# Reading the interface of a minibinder against a Lactiplantibacillus protein

The target was an Immunity protein 63 domain-containing protein from Lactiplantibacillus, possibly just one domain of it. The site combined helices, neighboring loops and a few strand residues.

Target sequence: MFKLSTEDLKIYILERVSRLGNINIKEYNFLENKHGSEDGFYIYSDGQRYHFVYSERGTENKHNVTDNLFEIAYWVISSITDTLAIRYVRTRVLPNQSQRKIIFDKKLSLLSIVGENYKKAGEIEISEILKTSPL

Starting 72-residue minibinder: MIEYDIFHLEIYLRGRLQDVVHLFVVANKKSEREGKRQARKVVKEWDKKNGKKYKYKVFFGDDDNPTEIPVK

The two are predicted to dock like this:
Amino acid sequence: MFKLSTEDLKIYILERVSRLGNINIKEYNFLENKHGSEDGFYIYSDGQRYHFVYSERGTENKHNVTDNLFEIAYWVISSITDTLAIRYVRTRVLPNQSQRKIIFDKKLSLLSIVGENYKKAGEIEISEILKTSPL
Amino acid sequence: MIEYDIFHLEIYLRGRLQDVVHLFVVANKKSEREGKRQARKVVKEWDKKNGKKYKYKVFFGDDDNPTEIPVK
């Protein structure tokens, strides 16, 4: 099955990210980080599979691989919506509410703006988080 | 009027955000030390409840570029 090039992958993902508005994506790089050691996220296609890499202080902390276009797009969008939800909570701490619920609700709201299929993927991910660390 | 420094603790499992905990500390010269102390207490409680498999990051400040503070 044909896979998108890194450039076409970039176009696909960034169009979806743009639905959230003017989002700062400075940390997200659409290329392979072959020489180490710049911090950030790296997203690329090798023609067979898609790669999502996180590097910090010269160490590759995460390297997820998939042949599924939706899945690589979800990983990037999920990371961005996590960051946005964290910022939202930082300015809106409420004494009588769980911050965790506020974070998850905000993330799902943001994912819904990108698309209903992204919201549903978010619901699945959150369900798995709660199985591992119940409220 | 009491001024507070705000620290926040991010909790991750395998790169996935689990929770954010805000720590309000009276603003003075010792606030970073107190913020670290409160963060470590939350880490200990989280590990006890959910297991020692999580990663934690602590940040100081509420601007777009908060400072990461080492937590052991």
């Amino acid at each position: 099955m044909f896979k998108l090039s890194t450039e076409d992958l970039k176009i696909y993902i960034l169009e979806r990210v743009s639905r959230l508005g003017n989002i700062n994506i400075k940390e997200y790089n659409f290329l392979e980080n072959k020489h180490g050691s710049e911090d950030g996220f790296y997203i690329y296609s090798d023609g067979q599979r898609y790669h999502f890499v996180y590097s910090e202080r010269g160490t590759e902390n995460k390297h997820n691989v998939t042949d599924n276009l939706f899945e690589i797009a979800y990983w990037v969008i999920s990371s961005i919506t996590d960051t946005l939800a964290i910022r939202y909570v930082r300015t809106r701490v409420l004494p009588n509410q769980s911050q965790r619920k506020i974070i998850f609700d905000k993330k799902l709201s943001l994912l819904s703006i990108v698309g209903e299929n992204y919201k549903k993927a978010g619901e699945i991910e959150i369900s798995e988080i709660l199985k591992t660390s119940p409220l | 009027m009491i001024e507070y420094d705000i620290f926040h603790l991010e909790i991750y499992l395998r790169g996935r955000l689990q929770d954010v905990v805000h720590l309000f500390v009276v603003a003075n010269k010792k606030s970073e030390r107190e913020g670290k102390r409160q963060a470590r207490k939350v880490v200990k409680e989280w590990d006890k409840k959910n297991g020692k498999k999580y990663k934690y990051k602590v940040f100081f400040g509420d601007d777009d570029n908060p400072t990461e503070i080492p937590v052991k």

All structures and effects on binding described here were computed, and none was tested experimentally. Each candidate was made from the best design so far.

## Around target Arg90

Candidate 1 changed Pro66 to Val in the binder's fourth strand and Val71 to Arg in a loop. The model said this strengthened the interface, and both mutations were kept. Val66 rested against target Arg90 as the proline had, while position 71 made no lasting contact before or after. Binder Glu10 gained a salt bridge to that same arginine, so the benefit may have been indirect.

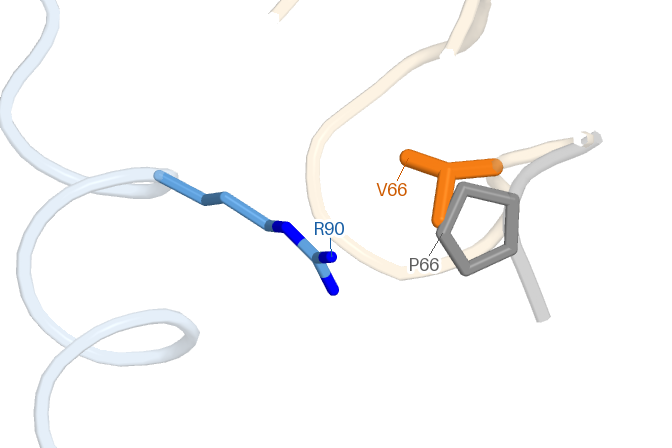
Pro66 to Val beside target Arg90, with the old side chain gray, the new one orange and target residues blue. Throughout, dashed lines are the polar contacts of just the one model drawn; the discussion ignores those that don't recur across predictions.

Candidate 2 combined His22 to Phe in the second strand with Tyr54 to Phe in a loop. Its predicted hold was about as firm as before, and it was not adopted. Phe22 still touched target Val93 and Gln99, exchanged Val89 for Arg90, and lost the backbone hydrogen bond to Asn96. New hydrogen bonds from binder Ile6 and His8 to target Arg90 may have offset the losses, which included the Glu10 salt bridge.

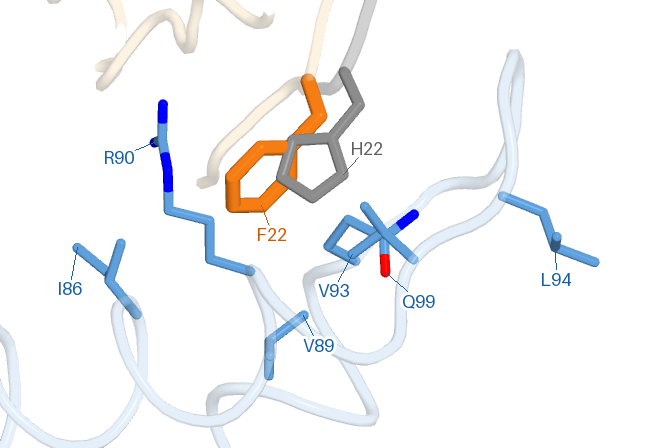
His22 to Phe among target Val89, Arg90, Val93 and Gln99.

Candidate 3 changed Glu10 to Tyr and Leu13 to Tyr in the first strand. The predicted effect was much weaker binding, and the pair was dropped. Glu10 had touched target Ile86 and paired with Arg90, while Leu13 only grazed target Thr132. Tyrosine cannot supply that charge pairing, but no reliable bound structure emerged to show which mutation mattered.

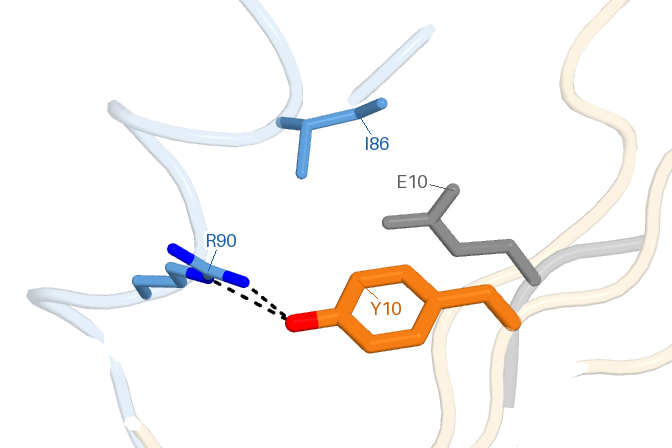
Glu10 to Tyr beside target Ile86 and Arg90.

## The start of the second strand and its surroundings

Candidate 4 carried Arg16 to Glu in the second strand and Lys53 to Arg in a loop. In the modeled complex it bound less favorably, with an uncertain placement, and was set aside. Arg16 had formed a salt bridge with target Glu125, despite lying near Lys62, whereas Lys53 hardly reached target Thr132. Reversing the charge plausibly turned attraction to Glu125 into repulsion.

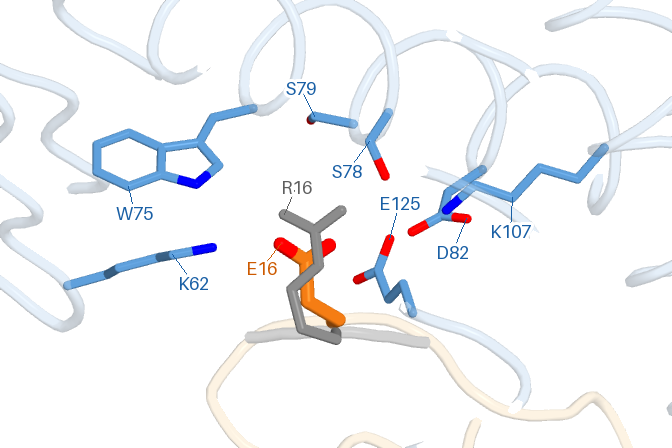
Arg16 to Glu overlaid on the earlier pose, near target Lys62, Asp82, Lys107 and Glu125.

Candidate 5 paired Asp19 to Glu in the second strand with Lys49 to Ala in the helix. This was predicted to reduce affinity sharply and was discarded. Asp19 had hydrogen-bonded to target Ser98 and the backbone of Gln99 and Arg100, and Lys49 to the backbone of target Pro134. Without a dependable structure, either an overlong acid or the missing lysine could have been responsible.

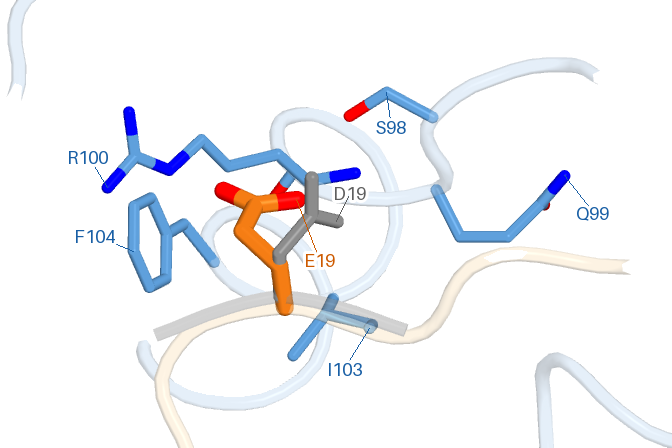
Asp19 to Glu overlaid on the earlier pose, beside target Ser98, Gln99 and Arg100.

Candidate 6 changed Arg14 to Lys in a loop and Lys57 to Asp in the third strand. With these in place, modeled engagement was far worse, and neither was kept. Arg14 had only brushed target Lys62, but Lys57 had a salt bridge to target Glu56. Facing acids were a plausible cause, although the new geometry was unresolved.

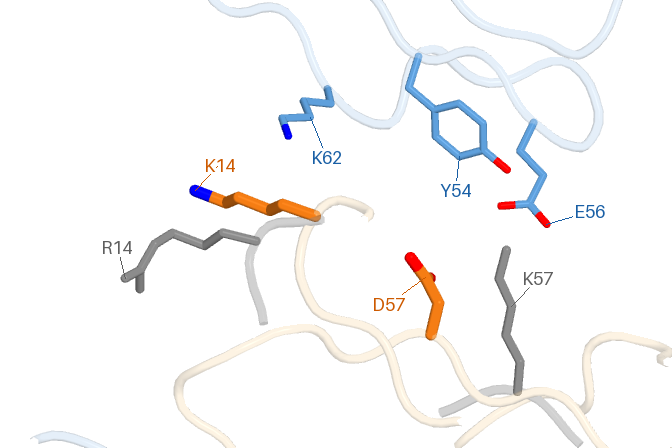
Lys57 to Asp and Arg14 to Lys on the earlier pose, with target Tyr54, Glu56 and Lys62.

Candidate 7 introduced Gln18 to Trp in the second strand and Tyr54 to Asn. According to the model, this greatly weakened the interface and left no trustworthy arrangement, so it was dropped. Gln18 had lain against target Ile129 and bonded through its backbone to Arg100; Tyr54 only skimmed target Thr132 and Ser133. A bulky indole may have crowded the strand out of position.

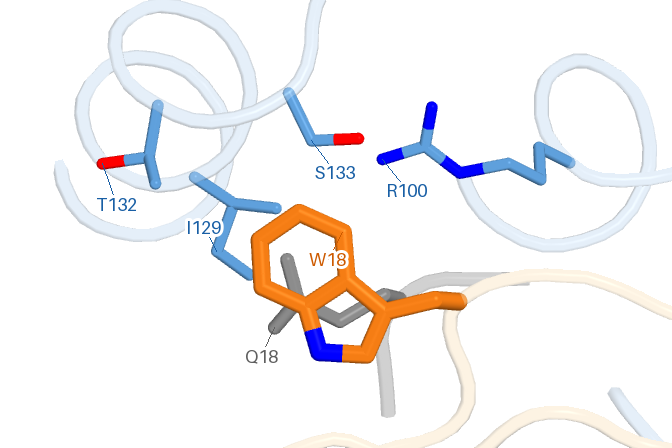
Gln18 to Trp among target Arg100, Ile129, Thr132 and Ser133.

## The middle of the second strand

Candidate 8 changed Val21 to Thr and Lys53 to Ser. Against the best design so far, its computed hold was far looser, and it was rejected. The original residues made only glancing contact with target Gln97 and Thr132, respectively, and the variant could not be placed reliably. The contacts did not explain so large a loss.

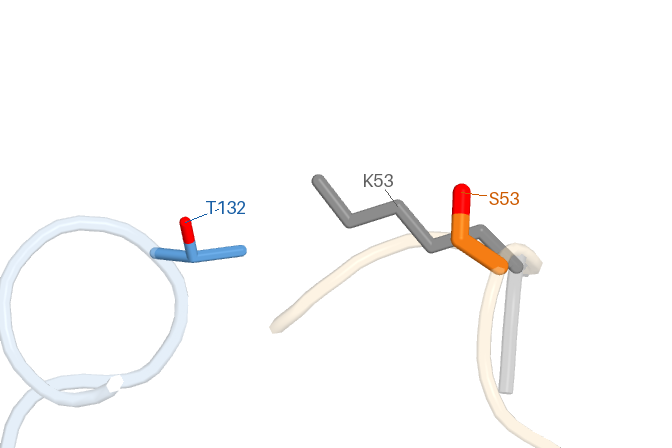
Lys53 to Ser overlaid on the earlier pose, beside target Thr132.

Candidate 9 combined Leu17 to Glu with Glu68 to Asn in the fourth strand. Binding was expected to become much weaker, so neither stayed. Leu17 had nestled against target Asp82 and Ile86, and Glu68 had sat near the like charge of target Glu56. No clear structure emerged, but putting an acid beside Asp82 probably outweighed any relief at Glu56.

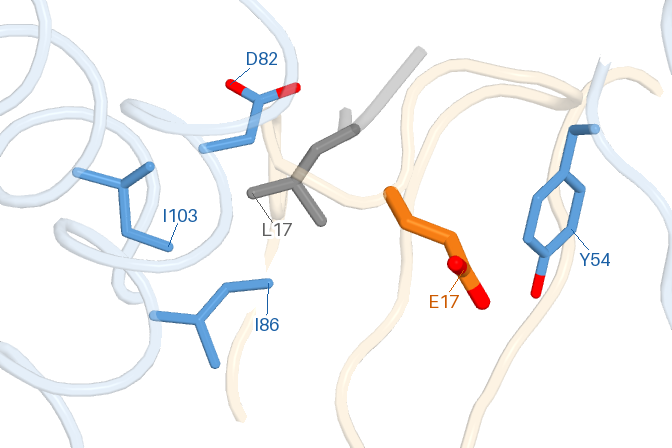
Leu17 to Glu on the earlier pose, near target Asp82, Ile86 and Ile103.

Candidate 10 carried Leu17 to Phe and His22 to Leu. It bound far less favorably in the calculations, without a settled position, and was discarded. Phenylalanine may have been too large for leucine's place against target Asp82 and Ile86. However, replacing His22 could also have disturbed its packing with target Val89, Val93 and Gln99.

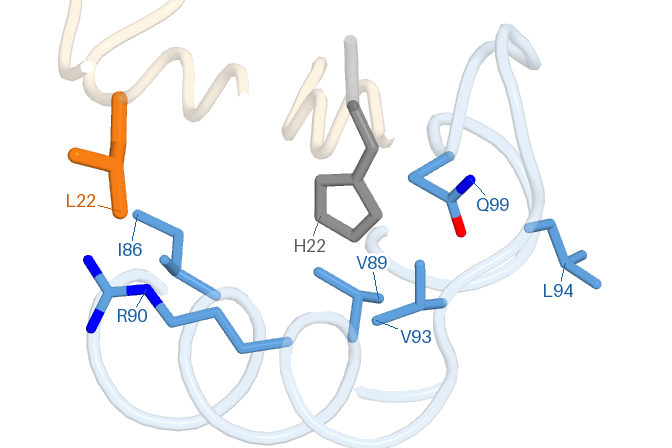
His22 to Leu on the earlier pose, among target Val89, Val93 and Gln99.

Candidate 11 joined Asp19 to Glu with Val20 to Leu. Predicted affinity fell steeply, the bound geometry became doubtful, and both were dropped. Val20 had touched target Ile103 and shared a backbone hydrogen bond with Gln99, right beside the bonds made by binder Asp19. Each mutation added just one carbon, suggesting a tight fit, though neither was tested alone.

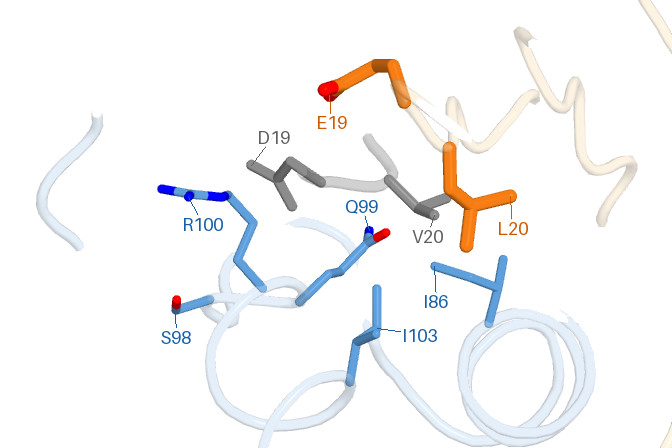
Val20 to Leu and Asp19 to Glu with target Ile86, Ser98, Gln99, Arg100 and Ile103.

## Along the second strand and the target's loops

Candidate 12 changed Phe24 to His in the second strand and Glu68 to Leu. The target was engaged better in the model, making this the best design so far. His24 kept the contact with target Pro95 but gave up Val93 and Leu94. Leu68 made no persistent contact, yet removed an acid near target Glu56, which may have eased repulsion. Binder Gln18 and Tyr54 gained hydrogen bonds to target Ser133, while binder Trp46 and Asn50 left that serine and binder Lys57 lost its salt bridge.

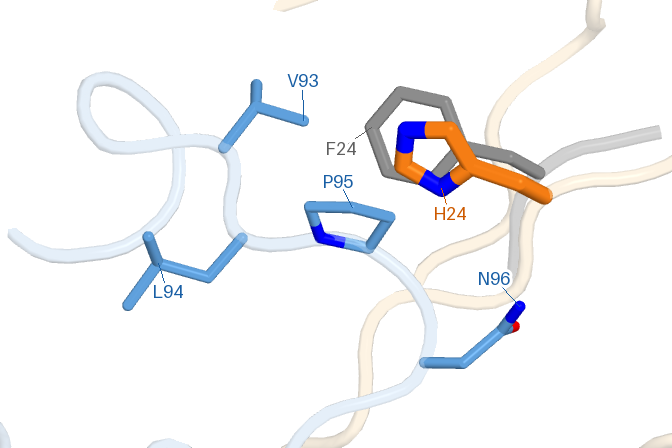
Phe24 to His beside target Val93, Leu94, Pro95 and Asn96.

Candidate 13 paired Leu17 to Tyr with Phe59 to Tyr in the third strand. The model indicated a much weaker interface with no convincing placement, and it was rejected. Phe59 had scarcely touched target Arg90, making Leu17 the likelier culprit. As with phenylalanine, a ring may not have fitted against target Asp82 and Ile86.

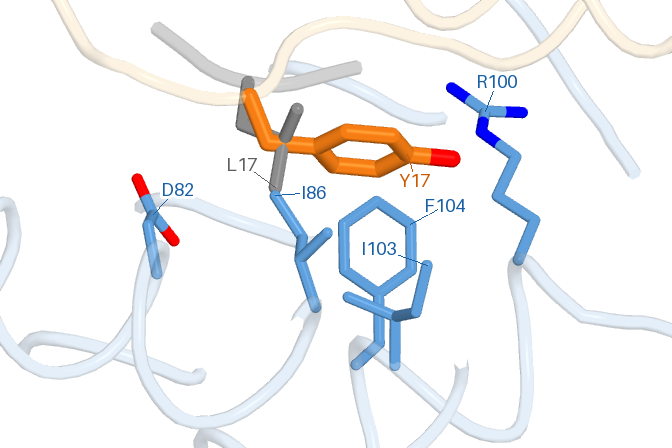
Leu17 to Tyr among target Asp82, Ile86, Arg100 and Ile103.

Candidate 14 changed Val21 to Leu and His22 to Tyr. Its predicted hold was neither clearly firmer nor looser, so the best design so far stood. Leu21 made fuller contact with target Gln97, and Tyr22 added target Val89 and Arg90 while retaining the backbone bond to Asn96. Target Ile86 gained binder Val20 as a neighbor but lost binder Glu10. The extra packing brought no evident benefit.

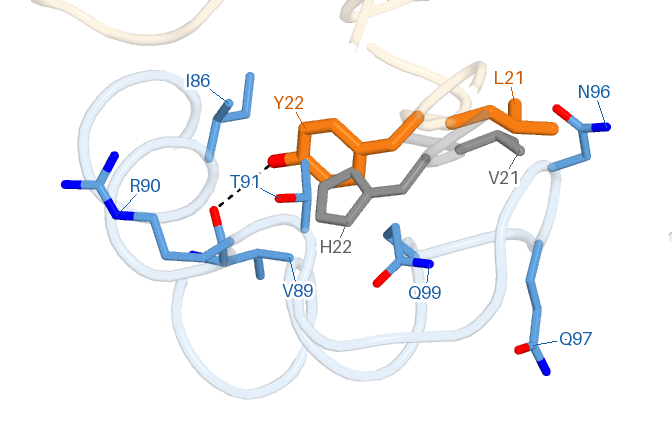
His22 to Tyr and Val21 to Leu with target Val89, Arg90, Asn96, Gln97 and Gln99.

Candidate 15 introduced Arg14 to Pro and Arg16 to Tyr. It was computed to bind far less favorably and was not kept. Arg14 had only grazed target Lys62 and Thr132, but Arg16 had supplied the salt bridge to target Glu125. Losing that charge would fit candidate 4 too, although proline might have distorted the loop; the structure was too uncertain to tell.

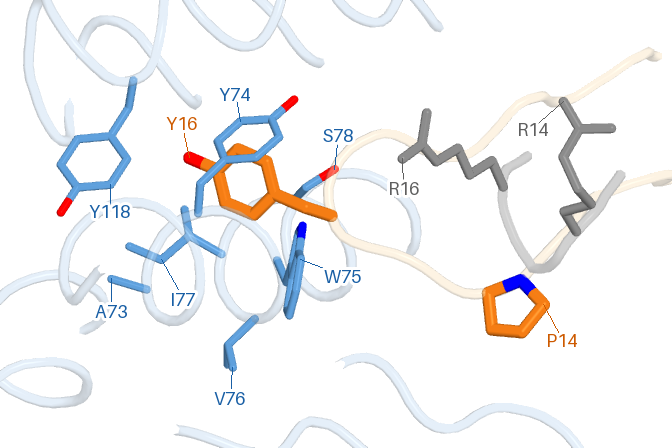
Arg16 to Tyr and Arg14 to Pro on the earlier pose, with target Tyr74, Trp75, Ser78 and Tyr118.

Candidate 16 changed Lys49 to Leu and Tyr54 to Glu. The expected result was much weaker binding, with no well-defined complex, and both were dropped. Leucine could not reproduce the lysine's hydrogen bond to the backbone of target Pro134. Glutamate probably substituted poorly for a tyrosine that both leaned on and hydrogen-bonded to target Ser133.

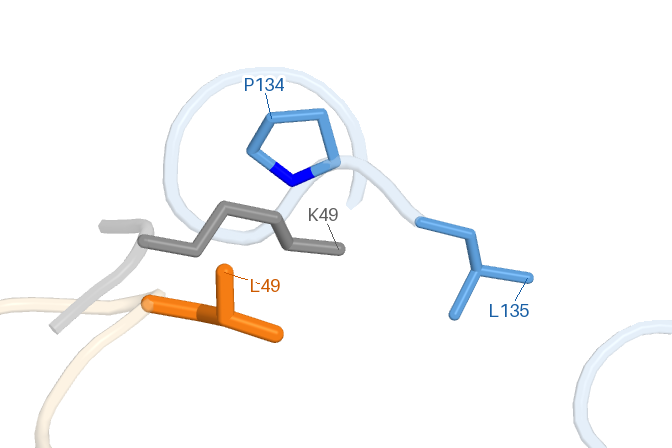
Lys49 to Leu overlaid on the earlier pose, beside target Pro134 and Leu135.

## Target Val89 through Val93

Candidate 17 combined His22 to Asn with Asp63 to Gly in a loop. This was predicted to enhance affinity greatly, and both were carried forward. Asn22 kept the backbone bond to target Asn96 and traded packing against Gln99 for a hydrogen bond to the Val89 backbone. Where Asp63 had rested on target Arg90 and Thr91, Gly63 made a backbone hydrogen bond to Arg90. A compact amide and a more flexible loop may both have helped.

Elsewhere, binder Arg16 reached target Ile129, binder Gln18 added a hydrogen bond to target Arg100, and binder Val20 met target Ile86. The bonds from binder Val20 and Lys49 to the target backbone were lost.

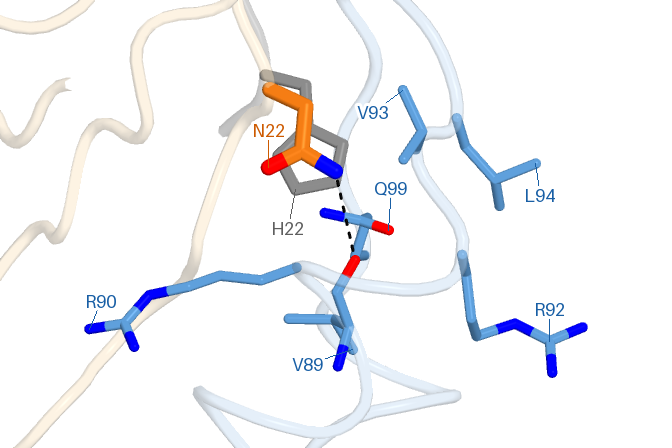
His22 to Asn among target Val89, Arg90, Val93 and Gln99.

Candidate 18 changed Ile6 to Val and His8 to Asn in the first strand. With these in place, predicted engagement was worse, and neither was kept. Val6 no longer held against target Val93, and Asn8 only brushed target Arg90, where histidine had packed. Binder Val21, Asn22 and His24 also lost contacts, suggesting that the larger side chains had helped seat the second strand.

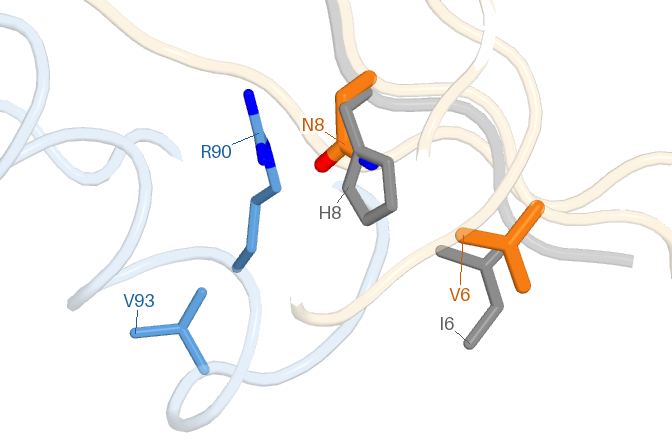
His8 to Asn and Ile6 to Val beside target Arg90 and Val93.

## The whole interface

Candidate 17 was the best overall, with a confidently modeled interface and far better predicted binding than the start. It carried His22 to Asn, Phe24 to His, Asp63 to Gly, Pro66 to Val, Glu68 to Leu and Val71 to Arg.

Final sequence: MIEYDIFHLEIYLRGRLQDVVNLHVVANKKSEREGKRQARKVVKEWDKKNGKKYKYKVFFGDGDNVTLIPRK

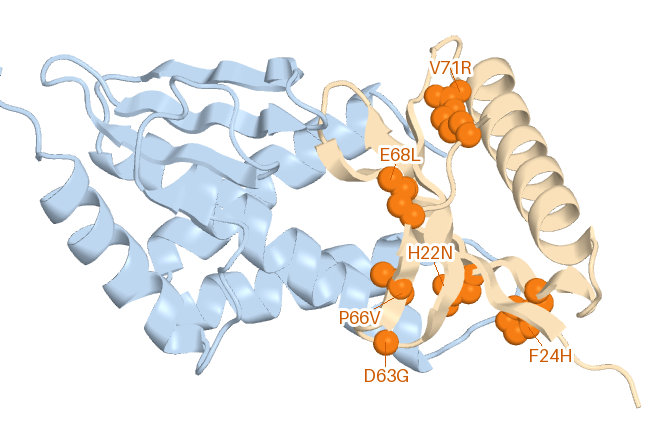
The final complex, with the target pale blue, the binder pale orange and side chains that differ from the start as orange spheres.

Because mutations came in pairs, preferences at single positions remained inferences. The predictions favored a closely fitted second strand: positive Arg16 facing target Glu125, aliphatic Leu17 against target Asp82 and Ile86, polar Gln18 bonding to target Arg100 and Ser133, short acidic Asp19 at target Ser98 through Arg100, and compact Val20 against target Ile86, Val89 and Ile103. Binder position 22 tolerated aromatic rings but did best as asparagine, alongside Gly63.

Around that strand, the favored design surrounded target Arg90 with binder His8, Glu10, Gly63 and Val66, covered target Val93 with binder Ile6, and met the target's tail with binder Lys49 and Tyr54. The predictions argued against enlarging binder residues 17 through 20, shortening 6 and 8 together, or placing acids opposite target Glu56, Asp82 and Glu125.